The binder covers a mostly helical patch of a HEAT repeat domain-containing protein, where exposed nonpolar side chains, tryptophans among them, lie between charged residues and short loops.

The target sequence: MPTKDKPRDPVDQMLKSKNILERMDAVDILQRRGDKEKILELIYSESWHLRQKAQEALISFGESIIEMVRPLLNEKFWYVRSAAINILGELGDTESFSKIKTFLKEKNETVRNSAALTLIKLLKKDDKLKEQLDKDERILIENILKNLKEFELLEVLRTE

The starting design, a 71-residue minibinder: QIDADNLSRREFLEFVQAFADGKLTKEEIKQFSPASIQDYIDKHIEPDDDGKYNEKNEEYKLLKKLLKAAQ

Predicted complex (target, then binder):
Amino acid sequence: MPTKDKPRDPVDQMLKSKNILERMDAVDILQRRGDKEKILELIYSESWHLRQKAQEALISFGESIIEMVRPLLNEKFWYVRSAAINILGELGDTESFSKIKTFLKEKNETVRNSAALTLIKLLKKDDKLKEQLDKDERILIENILKNLKEFELLEVLRTE
Amino acid sequence: QIDADNLSRREFLEFVQAFADGKLTKEEIKQFSPASIQDYIDKHIEPDDDGKYNEKNEEYKLLKKLLKAAQ
Repeated sequence: MPTKDKPRDPVDQMLKSKNILERMDAVDILQRRGDKEKILELIYSESWHLRQKAQEALISFGESIIEMVRPLLNEKFWYVRSAAINILGELGDTESFSKIKTFLKEKNETVRNSAALTLIKLLKKDDKLKEQLDKDERILIENILKNLKEFELLEVLRTE
Repeated sequence: QIDADNLSRREFLEFVQAFADGKLTKEEIKQFSPASIQDYIDKHIEPDDDGKYNEKNEEYKLLKKLLKAAQ
């Protein structure tokens, strides 16, 4: 009996739909099923709406997803690294603080923005992490926040 | 005019999909502020390493078509 013929998962067809809403609904199905691995694969999609939806779904799994996401910080595609930074920030993964600082000087602007915003989220969770920022890193974060017009977030860097 | 920033992402994408399907009248399309469509593009479409949008990205192309039609 051939073993190469597997039942098709209907979600696979939905993920390829030209209808943006059907693609996003497919992620909702995967999320309800707890299919963490398949959702993680969607972080590599060229569709930014699909990547954003997958990112949100991964975050919904809470801290259980952190170890699966941390390796994505080393991926060659900038949008995969950006997604990983964002997920780890939302989940409060303070262990990634030192690694995420290295992305403040990345070539890609989206990655630099994600790094700055995520470092702020981690500082809100553990303000002692400020001790790991040198003056140049503080200036880099400040400049990124100002460029993003995130002026209220600058207060997180002011610890007194 | 309708401000895209006041809609949920799902609500805005329902409009975008209806536009793609040819289900909107010109009057319905022009109810959206062109400026708010541009703001959505600026906030949500990720430029590449050299700061340029991927003109071949189907989602970007669709949003640009909507922007032009709303003008």

Each mutant carries one swap in the binder and is compared with the baseline, the best design up to that point. All structures and outcomes here are computed, and none has been checked by experiment.

Q: E59, in binder helix 4, forms a salt bridge with target R23 and hydrogen bonds to target S47, H49 and the backbone of W48 and H49. What does E59D do?

A: The modelled interaction gets much weaker, and the binder has no reliable placement. Aspartate keeps the charge but is one carbon shorter, probably too short to reach these partners.

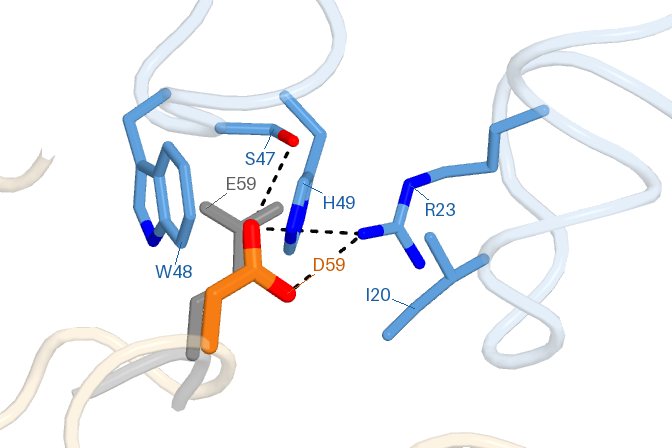
E59D near target R23, S47, W48 and H49, with the old side chain gray, the new one orange and target residues blue. Each close-up shows one of several predicted models, with close polar atoms joined by dashes; the text follows the consensus of the predictions, so the two can differ.

Q: R10, in binder helix 1, rests against target L21 and forms a salt bridge with target D25. How does R10N fare?

A: Predicted affinity decreases sharply, leaving the complex uncertain. Asparagine likely lacks both the length to cover L21 and the charge to pair with D25.

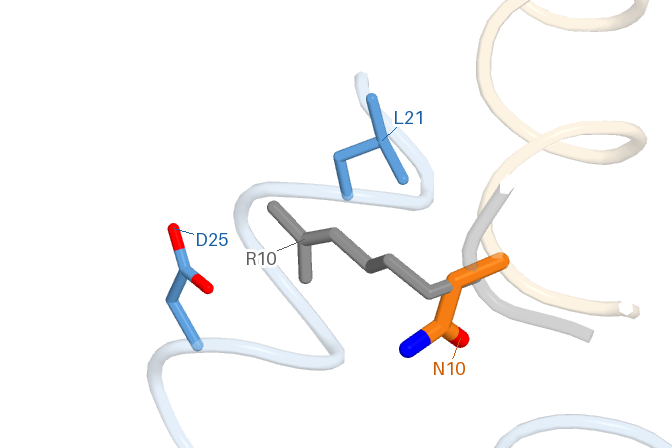
R10N beside target L21 and D25.

Q: What about R10Y, which puts an aromatic ring at that spot by target L21 and D25?

A: This is predicted to be damaging, though less severely, and again no dependable arrangement emerges. A ring might offer L21 some cover, but neither replacement is positive, which suggests that the salt bridge matters.

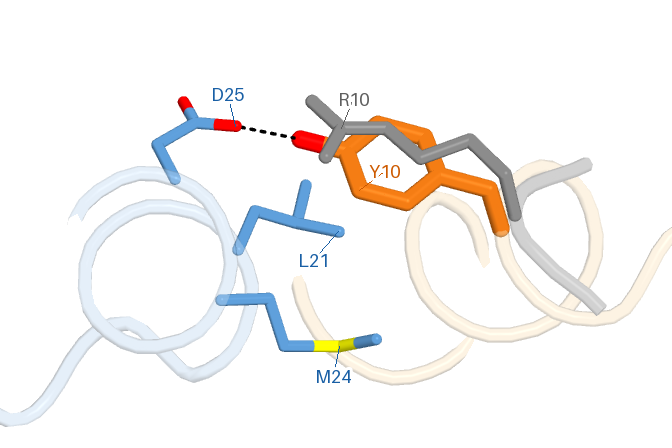
R10Y with target L21, M24 and D25.

Q: Binder loop residue D49 lies against target K107 and hydrogen bonds to target N108. What happens with D49A?

A: The modelled interaction becomes far weaker, with no clear docking position. Alanine cannot make that side-chain hydrogen bond, and it removes a negative charge beside the lysine. Both losses may contribute.

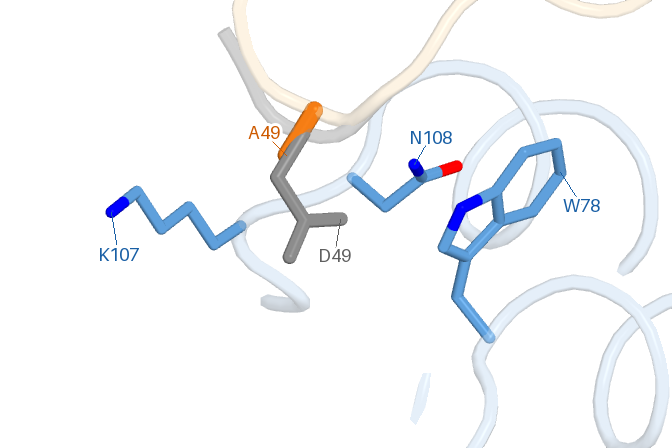
D49A near target W78, K107 and N108.

Q: E14, in binder helix 1, leans on target L21. What comes of E14W?

A: The swap is predicted to be tolerated, with no real gain. Tryptophan still touches L21, while binder Q17 loses contact with that leucine. The glutamate's charge appears dispensable.

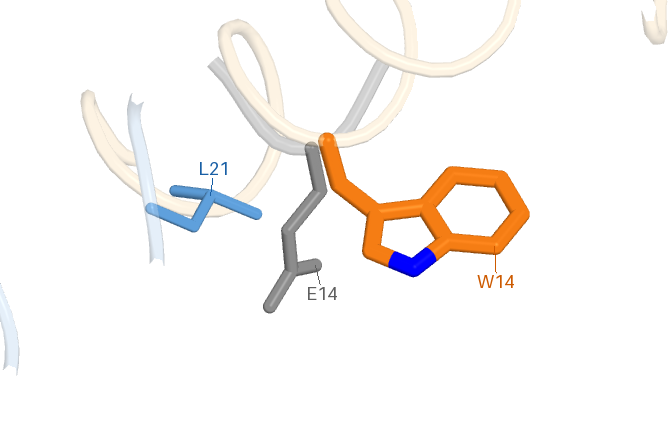
E14W next to target L21.

Q: P47, in a binder loop, only grazes target W78, N108 and T110. How does P47V compare?

A: Predicted affinity is about unchanged. Valine skims the same residues, and binder E46 loses contact with target T110. With so little contact, the proline ring seems to contribute little.

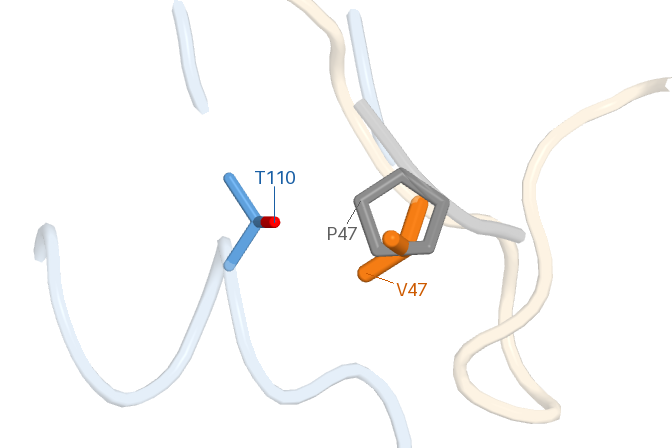
P47V beside target T110.

Q: Back at binder E14, which touches target L21, what does E14L bring?

A: It is predicted to be highly damaging, and the binder's position becomes uncertain. Leucine against leucine sounds reasonable, and tryptophan was tolerated here, so the contacts do not explain this result.

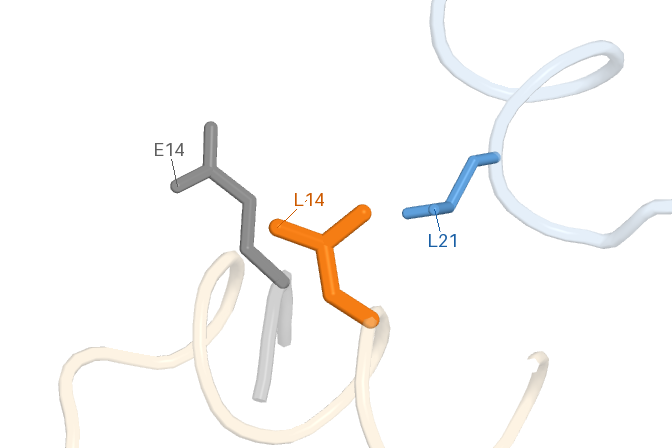
E14L next to target L21.

Q: Binder loop residue N54 has no consistent contact with the target. What is the effect of N54D?

A: The modelled interaction gets stronger, and this mutant becomes the baseline. D54 makes no lasting contact either, and binder Q17 slips off target L21. The added charge could act indirectly, but the contacts offer no explanation.

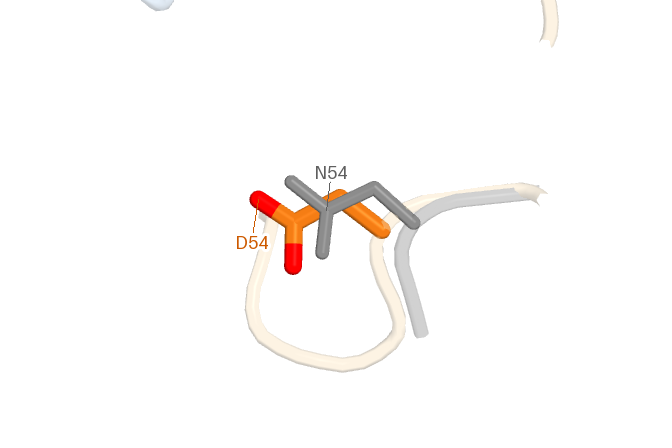
N54D, with no target residue close enough to draw.

Q: D5, in a loop near the binder's N-terminus, also stays clear of the target. What follows from D5G?

A: Predicted affinity increases, so G5 joins D54 in the baseline. Glycine makes no regular contact itself, but binder Q17 returns to target L21. A more flexible loop may let helix 1 settle differently, though that is a guess.

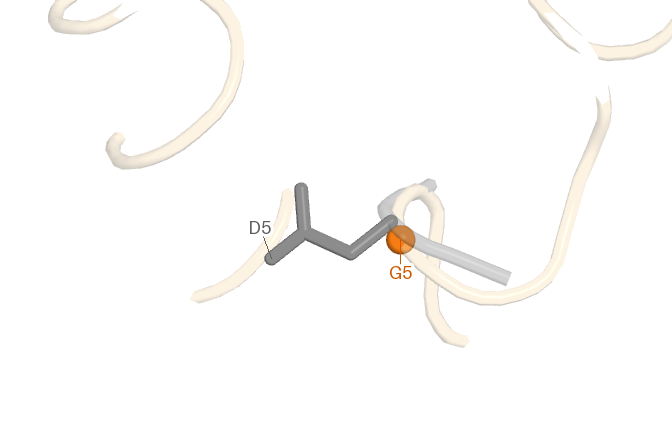
D5G, with no target residue near enough to show.

Q: Binder loop residue N57 hydrogen bonds to the backbone of target E46. How does N57D turn out?

A: Predicted affinity decreases steeply, and no trustworthy complex forms in the model. Asparagine can donate a hydrogen bond to a backbone carbonyl, while aspartate cannot. That loss, plus a negative charge near the target's glutamate, is a plausible cause.

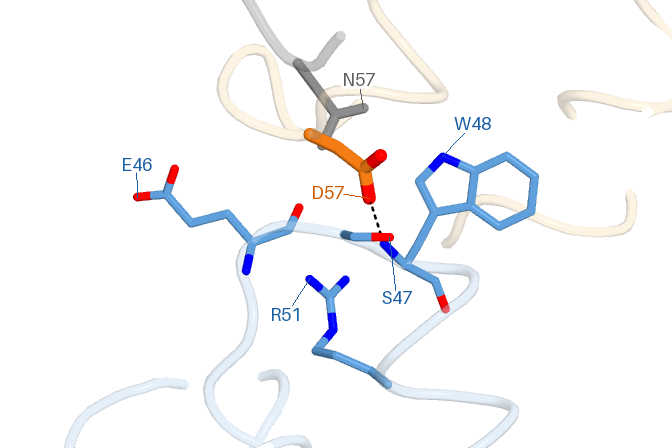
N57D among target E46, S47, W48 and R51.

Q: Binder P47 sits at the fringe of target W78, N108 and T110. What does P47L change?

A: The modelled interaction holds about level, and proline stays. The backbone of L47 hydrogen bonds to N108, and binder N57 and E59 gain contact with target W48 as binder H44 loses it. As with valine, the position seems accommodating.

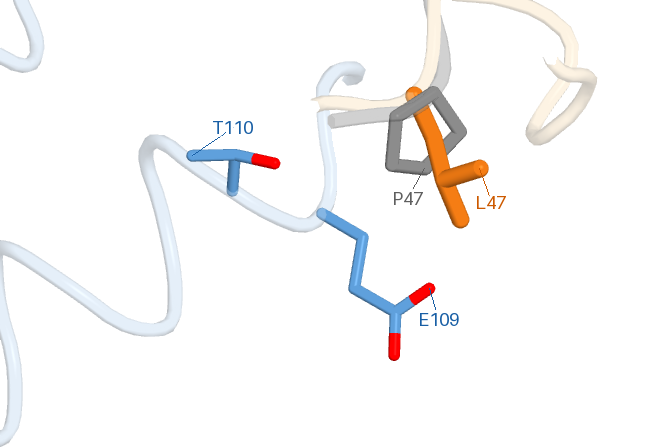
P47L near target E109 and T110.

Q: R9, in binder helix 1, lies along target M24, hydrogen bonds to target Q52 and forms a salt bridge with target E56, close to the like-charged K53. What about R9L?

A: The swap is predicted to be severely damaging. Leucine only brushes target M24 and H49, and the polar links vanish. Arginine's reach and its pairing with E56 apparently outweigh any repulsion from K53.

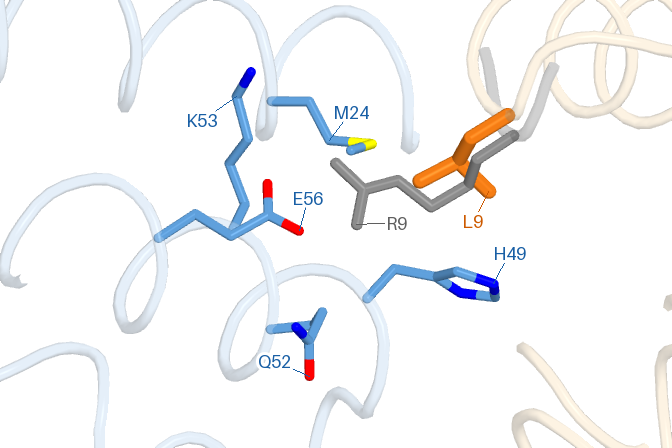
R9L with target M24, H49, Q52, K53 and E56.

Q: Binder D49 meets target K107 and N108. What happens with D49N, similar in shape but neutral?

A: The modelled interaction gets weaker. N49 keeps the hydrogen bond to N108 but loses contact with K107, while binder N57 replaces H44 against target W48. Given the heavier loss with alanine on an earlier baseline, both hydrogen bonding and charge probably count.

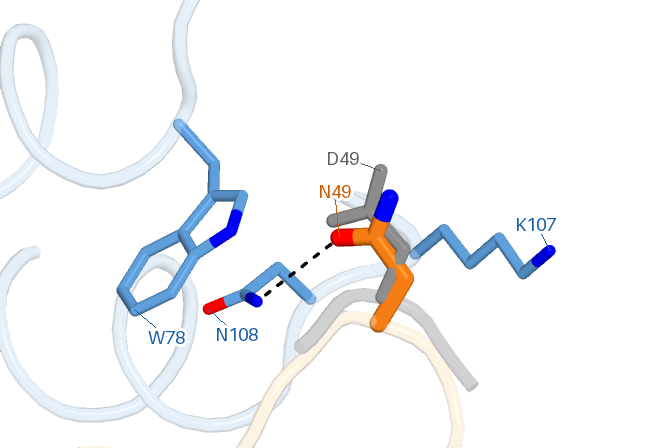
D49N near target W78, K107 and N108.

Q: Binder E59 links target R23, S47, W48 and H49. How does trimming it with E59A play out?

A: Predicted affinity decreases drastically, and the model cannot place the binder with confidence. A methyl group offers neither a salt bridge nor hydrogen bonds, so this polar network is presumably lost.

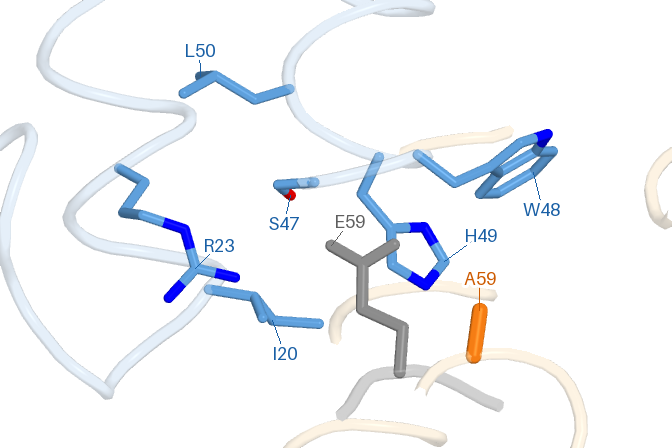
E59A facing target R23, S47, W48 and H49.

Q: The binder's own E46, in a loop, touches target W48, W78 and T110 and forms a salt bridge with target R51. What does E46P do?

A: It is predicted to be strongly advantageous and enters the baseline. Proline keeps W48 and T110 but gives up W78 and the salt bridge. Binder D54 now rests against W48 and hydrogen bonds to it. Binder H44 leaves W48 and gains a backbone hydrogen bond to target Q52, while binder Q17 loses target L21. Proline may stiffen the loop in a shape that suits W48.

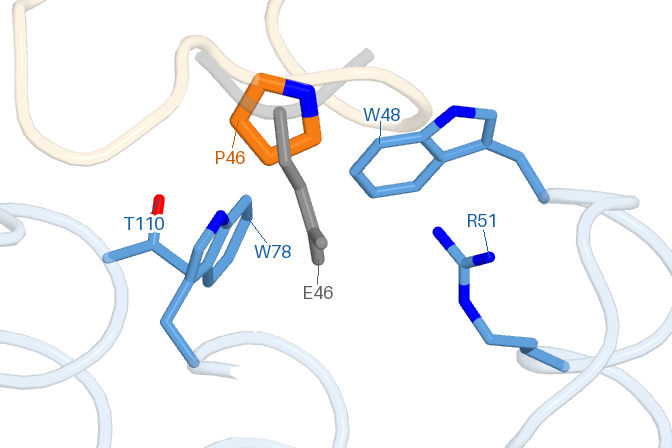
E46P with target W48, R51, W78 and T110.

Q: With P46 in place, binder E59 still engages target R23, S47, W48 and H49. How does E59D fare on this baseline?

A: The modelled interaction again gets much weaker, with no settled binding arrangement, so glutamate stays. Charge without the reach appears insufficient on either background.

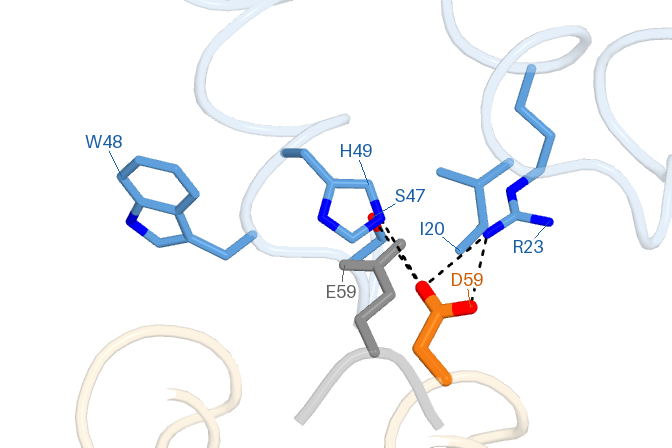
E59D near target I20, R23, S47, W48 and H49.

The best design overall carries D5G, E46P and N54D. Its predicted affinity is far higher than the starting design's, and its interface is modelled with confidence.

The final sequence: QIDAGNLSRREFLEFVQAFADGKLTKEEIKQFSPASIQDYIDKHIPPDDDGKYDEKNEEYKLLKKLLKAAQ

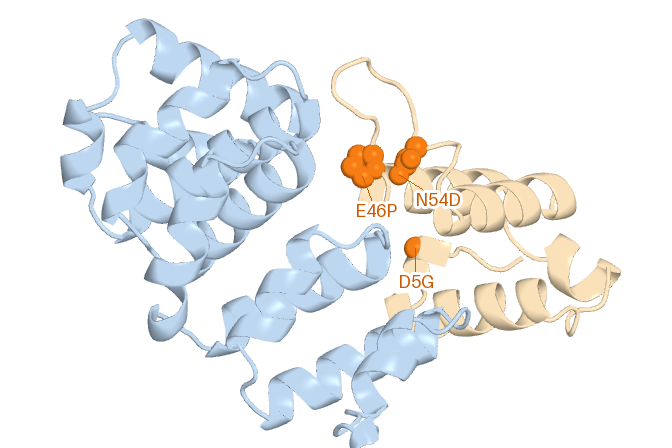
The final complex, with the target pale blue, the binder pale orange and the side chains that differ from the start as orange spheres.

For this target, the predictions favor long, charged side chains at three binder positions: glutamate at 59, reaching target R23 and the S47 to H49 stretch, and arginines at 9 and 10, lying over target M24 and L21 to pair with E56 and D25. In the binder's loops, they favor a hydrogen bond donor, asparagine, at 57 for the backbone of target E46, an aspartate at 49 by target K107 and N108, and proline at 46 against target W48.

Aspartate at 54 and glycine at 5 also help in the model, for less clear reasons. Position 47 accepts valine or leucine without gain, and 14 accepts tryptophan but not leucine. The predictions argue against shortening binder E59, neutralizing R9, R10 or D49, and making N57 acidic.